# Shaping an antibody against an XRE family regulator

The target is an XRE family transcriptional regulator from Bacillota, possibly just one domain: MKAEYKNLYEKFGLNVVYYRKRKKLTQLQLAELADIDRSHISAIELGNVGVSFDVIFKLCEVLDIKPKDLFDFRD

The starting binder is an antibody Fv: VH: QVELVQSGAEVKKPGESLKISCKGSGYNFLRYYLGWVRQAPGKGLEWMGEIFPYPSDTEYSPSFQGQVTISADKSISTAYLQWSSLKASDTAMYYCARYIDFDEDTDYWGQGTLVTVSS VL: DIALTQPASVSGSPGQSITISCTGTSSDDVDFDDFSWYQQHPGKAPKLMIYEVSKRASGVSNRFSGSKSGNTASLTISGLQAEDEADYYCSSYVKEVNRWVFGGGTKLTVL

Here is the predicted structure of the unmutated complex.
Amino acid sequence: MKAEYKNLYEKFGLNVVYYRKRKKLTQLQLAELADIDRSHISAIELGNVGVSFDVIFKLCEVLDIKPKDLFDFRD
Amino acid sequence: QVELVQSGAEVKKPGESLKISCKGSGYNFLRYYLGWVRQAPGKGLEWMGEIFPYPSDTEYSPSFQGQVTISADKSISTAYLQWSSLKASDTAMYYCARYIDFDEDTDYWGQGTLVTVSS
Amino acid sequence: DIALTQPASVSGSPGQSITISCTGTSSDDVDFDDFSWYQQHPGKAPKLMIYEVSKRASGVSNRFSGSKSGNTASLTISGLQAEDEADYYCSSYVKEVNRWVFGGGTKLTVL
Repeated sequence: MKAEYKNLYEKFGLNVVYYRKRKKLTQLQLAELADIDRSHISAIELGNVGVSFDVIFKLCEVLDIKPKDLFDFRD
Repeated sequence: QVELVQSGAEVKKPGESLKISCKGSGYNFLRYYLGWVRQAPGKGLEWMGEIFPYPSDTEYSPSFQGQVTISADKSISTAYLQWSSLKASDTAMYYCARYIDFDEDTDYWGQGTLVTVSS
Repeated sequence: DIALTQPASVSGSPGQSITISCTGTSSDDVDFDDFSWYQQHPGKAPKLMIYEVSKRASGVSNRFSGSKSGNTASLTISGLQAEDEADYYCSSYVKEVNRWVFGGGTKLTVL
């Protein structure tokens, strides 16, 4: 993850937080459903790690959203 | 230390506009729901609606849909409750609250903003 | 319509136990699974006492306990003390309609 893109990773992470909480899921519950570690969910949500397409697609499947929703970087 | 500080009391006349504020500090404002609750004098608590500041997603109680606007200014960690035309029945105490999150064991409430609307 | 119904008032003597009920009703056949209880003293903001039906909020005495049966939640206060005299509100989040609802409130008097 390049430092110059940190702000974009943070916005992506904020969208993951939003859709997870909309589904009333804890980080642990999302991690279990997506078959990834809770610490990895936490790092994604904070914008501290890059995210592979496979993880993105799995998150969208679990959260019942489209990939474009995670990339909708409002203001 | 999580804190919600609301704007001061307001005395208004029917038909006037009003925007009251709730400033959050001690937490990441963008990651938590913030709700607004009304309490008319001598009456109970009424949930008015909520906002998730990123992406500014709002939900309203049917009783308040179209009657108020909930918004946020992310740059100053502040949520707003706004009327375009106040009515005498809007006289009440207004609280903001940050809901309890899944890893927490309490919520957080502002001190309240008293709005008095009289002719 | 979605509503939480509480008794208008309850009373008890110091040292006794009391229970406040909160019954969810709906014209749309929704479930009330998640209940919270708030205490409010005059002139103060509400204080969260119980969340997720039965979990005590931070700093809340174990004299306060919550439970539910079907769509009815109960707040039980044991060993009543004068400072327990306050208004008590139940609340619930109703997933089917994405809304929070408060009960009408119950005034507890300690005699």

The site is mostly helical. Target residues L14, V17 and Y18 offer a largely nonpolar surface, with the positively charged R20, K21, R22, K24 and R74 nearby.

All structures and binding outcomes here are computed predictions, not measurements. Numbering runs sequentially along each chain. Binder residues are marked heavy or light, and unmarked residues are the target's. Each trial is compared with the template, the best design so far.

## Trial 1

Problem: Light W100 has no steady contact with the target. Does light W100Y matter?

Solution: The change is predicted to be neutral, so the template stays. The tyrosine makes no steady contact either, which probably explains the indifference.

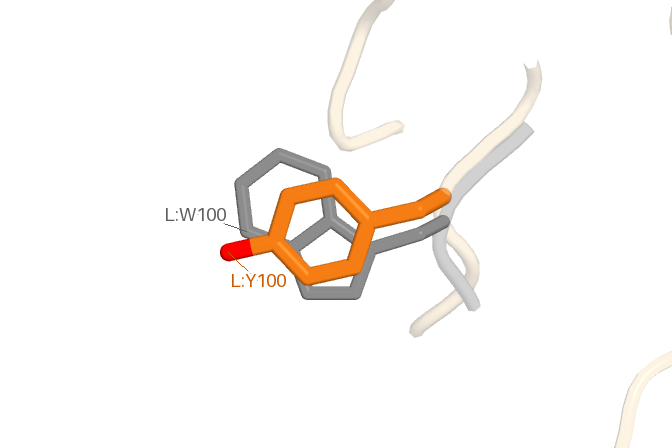
Light W100Y, old side chain gray and new orange; target residues, blue in other close-ups, are too distant to draw. Throughout, dashed lines are the polar contacts of just the one model drawn; the discussion ignores those that don't recur across predictions.

## Trial 2

Problem: Heavy R31 lies against L14 and V17 and makes backbone hydrogen bonds with K21 and E45. Heavy D101 forms a salt bridge with K21. What does heavy R31Y/D101E do?

Solution: It comes out far behind in the prediction, with no reliable binding pose. Either the rigid ring or the longer acid could be responsible.

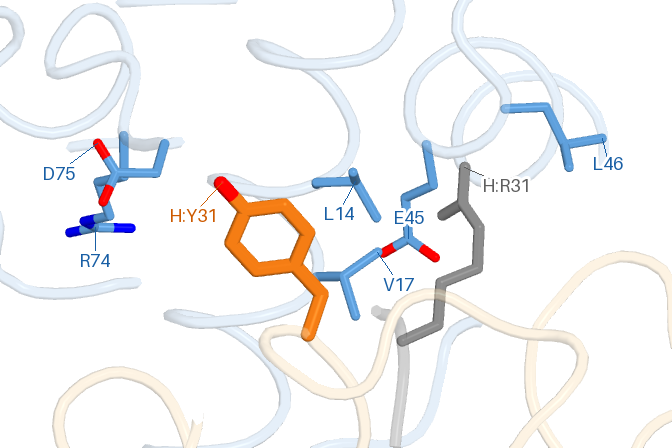
Heavy R31Y beside target L14, V17 and E45.

## Trial 3

Problem: Heavy D101 pairs with K21, and light Y93 rests on K24. How does heavy D101N/light Y93N fare?

Solution: The pair is predicted to be very harmful, and the binder's placement becomes uncertain. Removing both a charge and a ring may loosen its hold on the two lysines.

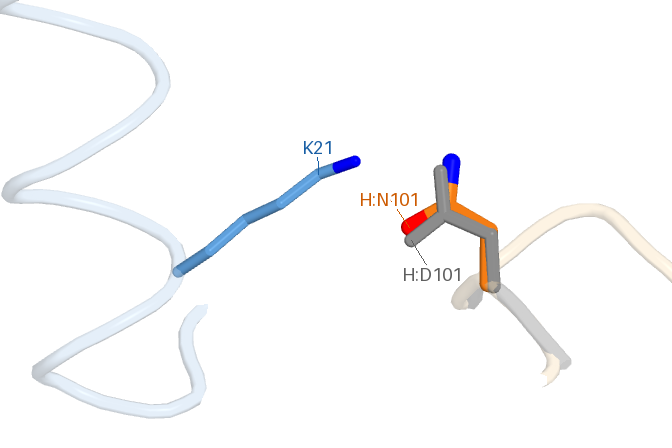
Heavy D101N, overlaid on the template's pose, near target K21.

## Trial 4

Problem: Heavy D57 hydrogen-bonds to Y18, heavy I100 has no steady contact, and heavy F102 touches K24, L25 and T26. What follows from heavy D57G/I100E/F102D?

Solution: The prediction is about level, and the template stays. Heavy D102 forms salt bridges with R20 and K21, heavy G57 only grazes Y18, and heavy E100 finds no partner. Gains and losses may cancel.

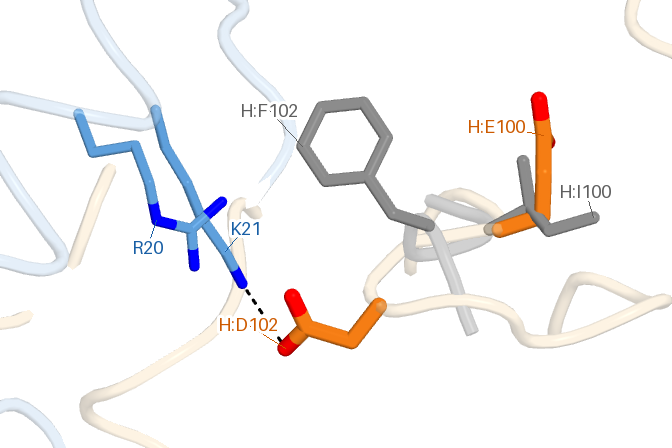
Heavy F102D/I100E near target R20 and K21, with the template overlaid on the new pose.

## Trial 5

Problem: Heavy L30 sits against L14. What happens with the bulkier heavy L30W?

Solution: It is predicted to be deleterious. Tryptophan still meets L14, and heavy Y33 gains contact with K21, so the contacts do not explain the setback.

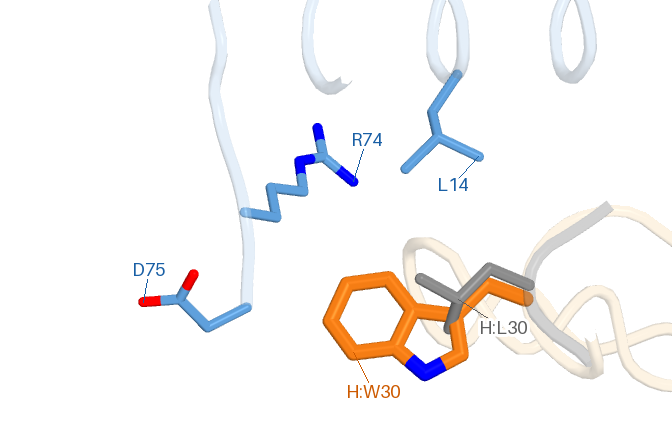
Heavy L30W beside target L14, R74 and D75.

## Trial 6

Problem: Heavy L30 and heavy Y54 both touch L14, and the tyrosine also reaches R74. What about heavy L30W/Y54Q?

Solution: This variant falls far behind in the prediction, without a dependable pose. Since heavy L30W alone is milder, losing the ring at heavy 54 probably adds damage.

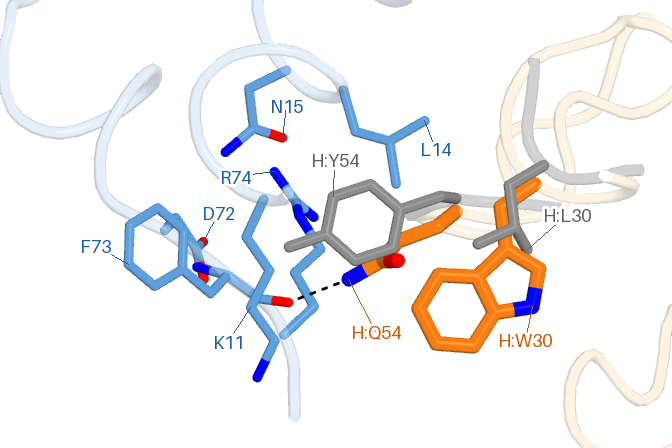
Heavy L30W/Y54Q near target K11, L14, F73 and R74.

## Trial 7

Problem: Heavy F102 lies along K24, L25 and T26, while heavy E104 and light D34 lack steady contacts. How does heavy F102D/E104S with light D34Y compare?

Solution: The set is predicted to be beneficial and becomes the template. Heavy D102 forms a salt bridge with R20, touches T26 and hydrogen-bonds to the Q27 backbone. Light Y34 brushes K24, and heavy Y33 meets K21. A short acid plausibly suits a spot offering both a positive charge and a backbone partner, though no single change can take the credit.

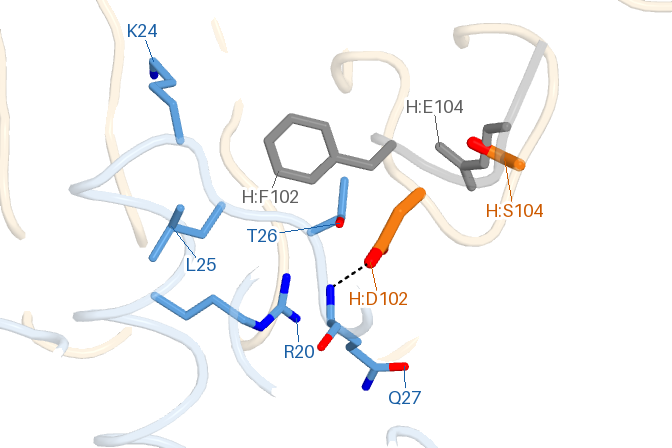
Heavy F102D/E104S near target R20, T26 and Q27.

## Trial 8

Problem: Heavy F52 presses against Y18 and K21. What is the effect of heavy L52 in its place, the change F52L?

Solution: Leucine comes out behind in the prediction. It keeps only Y18, while heavy R31 loses V17 and heavy D57 loses its hydrogen bond to Y18. New hydrogen bonds form elsewhere with N15 and K24, so the contacts give no clear cause.

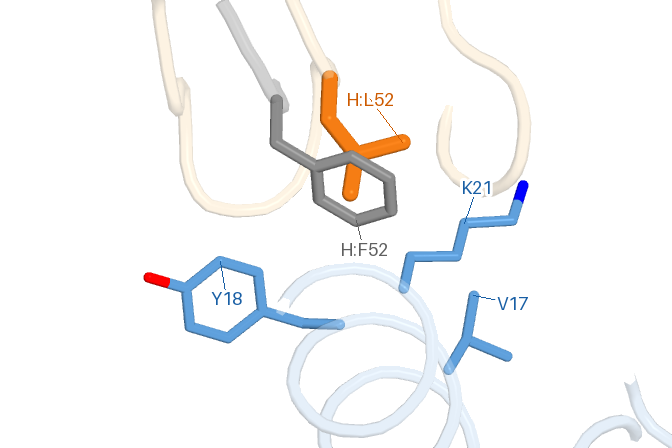
Heavy F52L beside target V17, Y18 and K21.

## Trial 9

Problem: Heavy R31 bonds to the E45 backbone, heavy D102 engages R20 and Q27, and light Y93 touches K24. What comes of heavy R31L/D102I with light Y93F?

Solution: The combination is predicted to be strongly deleterious. All three still touch the target, but their bonds to E45, R20 and Q27 vanish. Heavy D103 picks up salt bridges with R20 and K21, apparently without making up the loss.

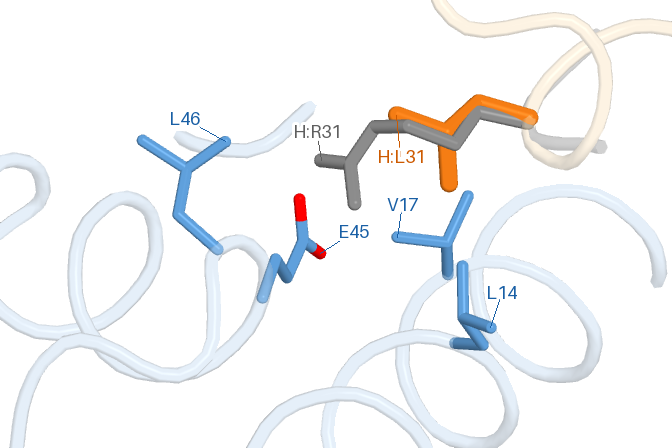
Heavy R31L beside target L14, V17 and E45.

## Trial 10

Problem: Heavy D102 pairs with R20, and light Y93 leans on K24. What if acid and ring trade places, as heavy D102Y/light Y93E?

Solution: The swap lands far behind in the prediction. Heavy Y102 touches R20 and Q27 without a salt bridge, and light E93 has no steady contact despite the lysine's opposite charge. Either loss could contribute.

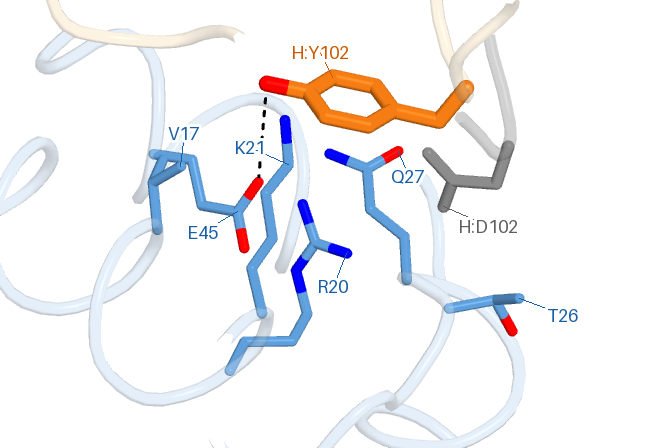
Heavy D102Y near target R20, T26 and Q27.

## Trial 11

Problem: Heavy R31 contacts L14, V17, K21 and E45, and heavy F52 contacts Y18 and K21. Where does heavy R31K/F52I land?

Solution: It is predicted to be harmless, though no better, and the template stays. Heavy K31 keeps all but E45, heavy I52 keeps Y18, and heavy K74 gains a hydrogen bond to the D75 backbone. Preserving the charge of one position and the hydrophobicity of the other may suffice in this pairing.

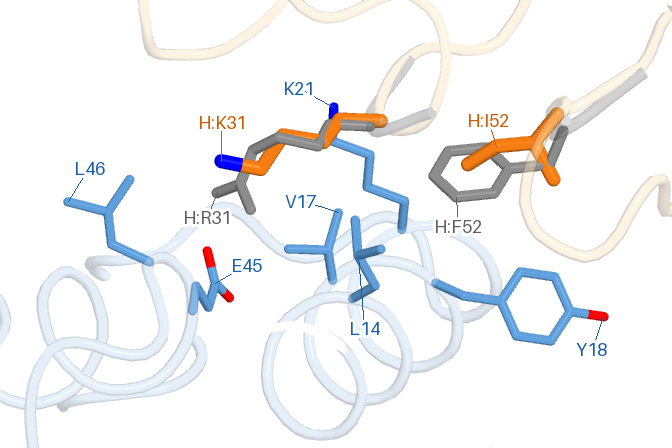
Heavy R31K/F52I near target L14, V17, Y18, K21 and E45.

## Trial 12

Problem: Heavy F52 rests on Y18 and K21. How does the acidic heavy F52E do?

Solution: It is predicted to be very harmful, leaving no trustworthy pose. Burying a charge against Y18 likely costs more than K21 can repay.

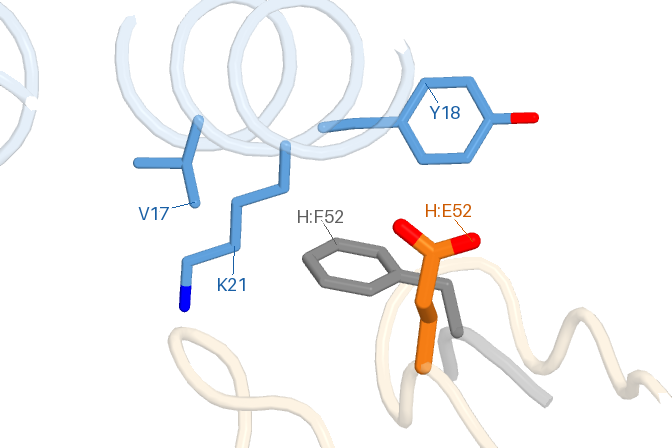
Heavy F52E beside target V17, Y18 and K21.

## Trial 13

Problem: Heavy R31 reaches across L14 and V17 to E45, while heavy Y32 just skims K21. What does heavy R31E/Y32R bring?

Solution: The pair comes out behind in the prediction. Heavy E31 retains only the backbone hydrogen bond with K21, and heavy R32 puts a positive charge near that lysine. Lost packing and repulsion are both plausible causes.

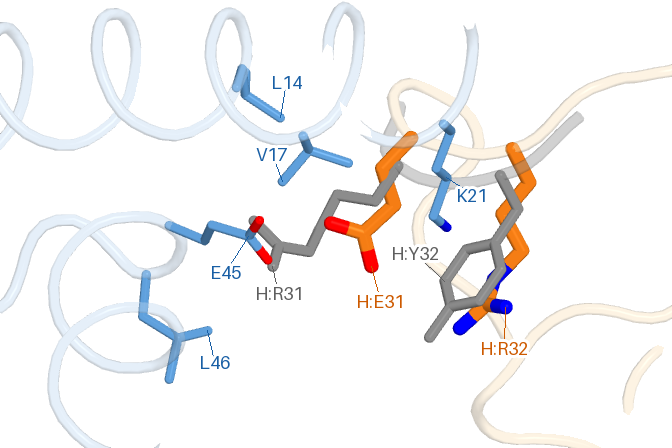
Heavy R31E/Y32R near target L14, V17, K21 and E45.

## Trial 14

Problem: Heavy Y33 touches K21. Heavy Y54 touches L14 and R74 and hydrogen-bonds to the R74 backbone. What if heavy Y33F/Y54F removes both hydroxyls?

Solution: This is predicted to be helpful and becomes the template. Heavy F33 contacts K21 and R22, and heavy F54 nestles among K11, L14, F73 and R74. Heavy E50 and heavy D57 gain salt bridges with R22, while heavy F52 lets go of K21. The less polar rings may settle more closely, though their separate contributions are unknown.

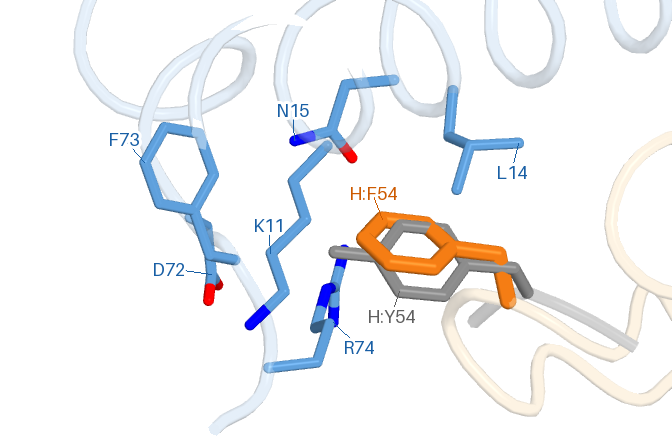
Heavy Y54F among target K11, L14, F73 and R74.

## Trial 15

Problem: Heavy L30 meets L14, heavy D101 pairs with K21, and light Y93 meets K24. How does heavy L30Y/D101T with light Y93V perform?

Solution: The set is predicted to be severely deleterious, and no convincing pose emerges. Added bulk near L14, the missing acid and the missing ring could each play a part.

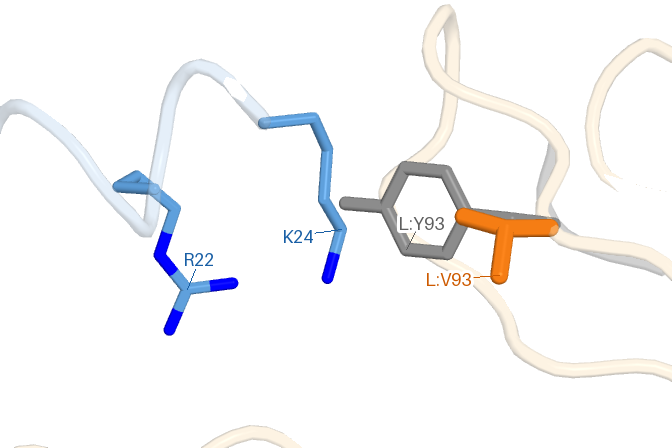
Light Y93V, overlaid on the template's pose, near target R22 and K24.

## Trial 16

Problem: Light Y93 lies against K24. What does light Y93V do alone?

Solution: It comes out behind in the prediction, though less than the triple change. Valine makes no steady contact, and light Y34 loses its packing and backbone hydrogen bond with K24. Light N98 gains a hydrogen bond there, but the two tyrosines seem to hold this lysine better.

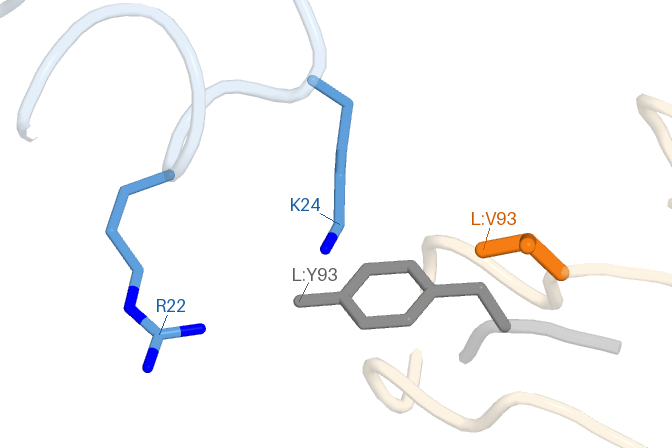
Light Y93V near target R22 and K24.

## Trial 17

Problem: Heavy P55 touches Y18 and R74. What results from heavy P55N?

Solution: Asparagine comes out ahead in the prediction and is kept. It touches the same two residues, while heavy F33 gains contact with Y18. Replacing the rigid proline may let the loops adjust, though the contacts at heavy 55 do not themselves explain the gain.

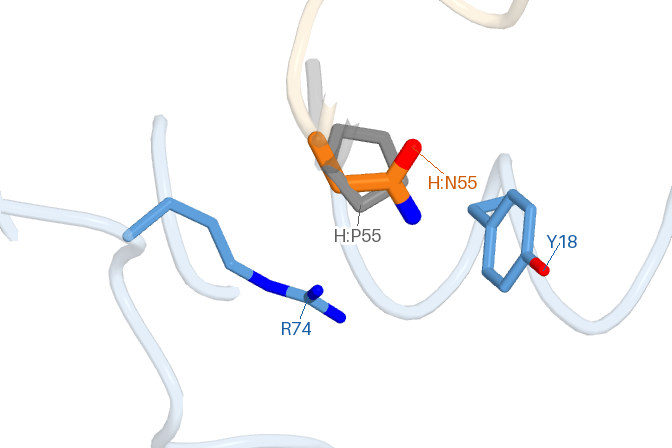
Heavy P55N beside target Y18 and R74.

## What this target wants

The best design carries heavy Y33F/Y54F/P55N/F102D/E104S and light D34Y. It comes out far ahead of the start in the prediction, with a confidently modelled interface.

Its sequence is: VH: QVELVQSGAEVKKPGESLKISCKGSGYNFLRYFLGWVRQAPGKGLEWMGEIFPFNSDTEYSPSFQGQVTISADKSISTAYLQWSSLKASDTAMYYCARYIDDDSDTDYWGQGTLVTVSS VL: DIALTQPASVSGSPGQSITISCTGTSSDDVDFDYFSWYQQHPGKAPKLMIYEVSKRASGVSNRFSGSKSGNTASLTISGLQAEDEADYYCSSYVKEVNRWVFGGGTKLTVL

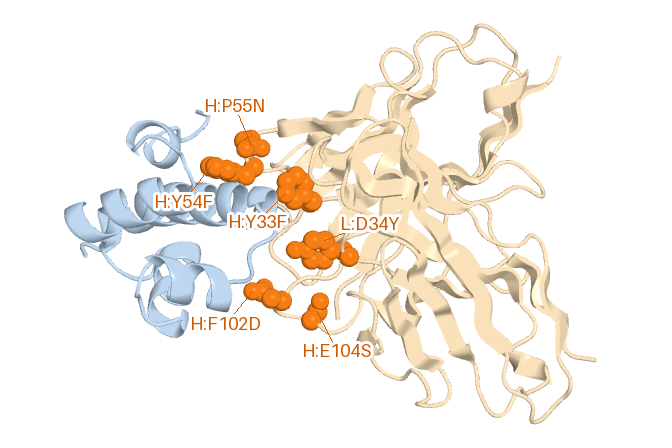
The final complex, target pale blue and binder pale orange, with side chains that differ from the start as orange spheres.

The predictions favor nonpolar packing over L14, V17 and Y18, supplied by leucine at heavy 30 and phenylalanines at heavy 33, 52 and 54. They prefer asparagine to proline at heavy 55. Heavy 31 appears to suit a long, positive side chain that lies against L14.

Around this core, they favor acids facing the target's positive charges: heavy D101 for K21, heavy D102 for R20, and heavy E50 and heavy D57 for R22. K24 instead seems best served by tyrosines at light 34 and 93.

Single changes argue against tryptophan at heavy 30, leucine or especially glutamate at heavy 52, and valine at light 93. With less certainty, because the changes come in groups, the predictions also discourage replacing the aspartates at heavy 101 and 102, the ring at heavy 54 or the positive charge at heavy 31.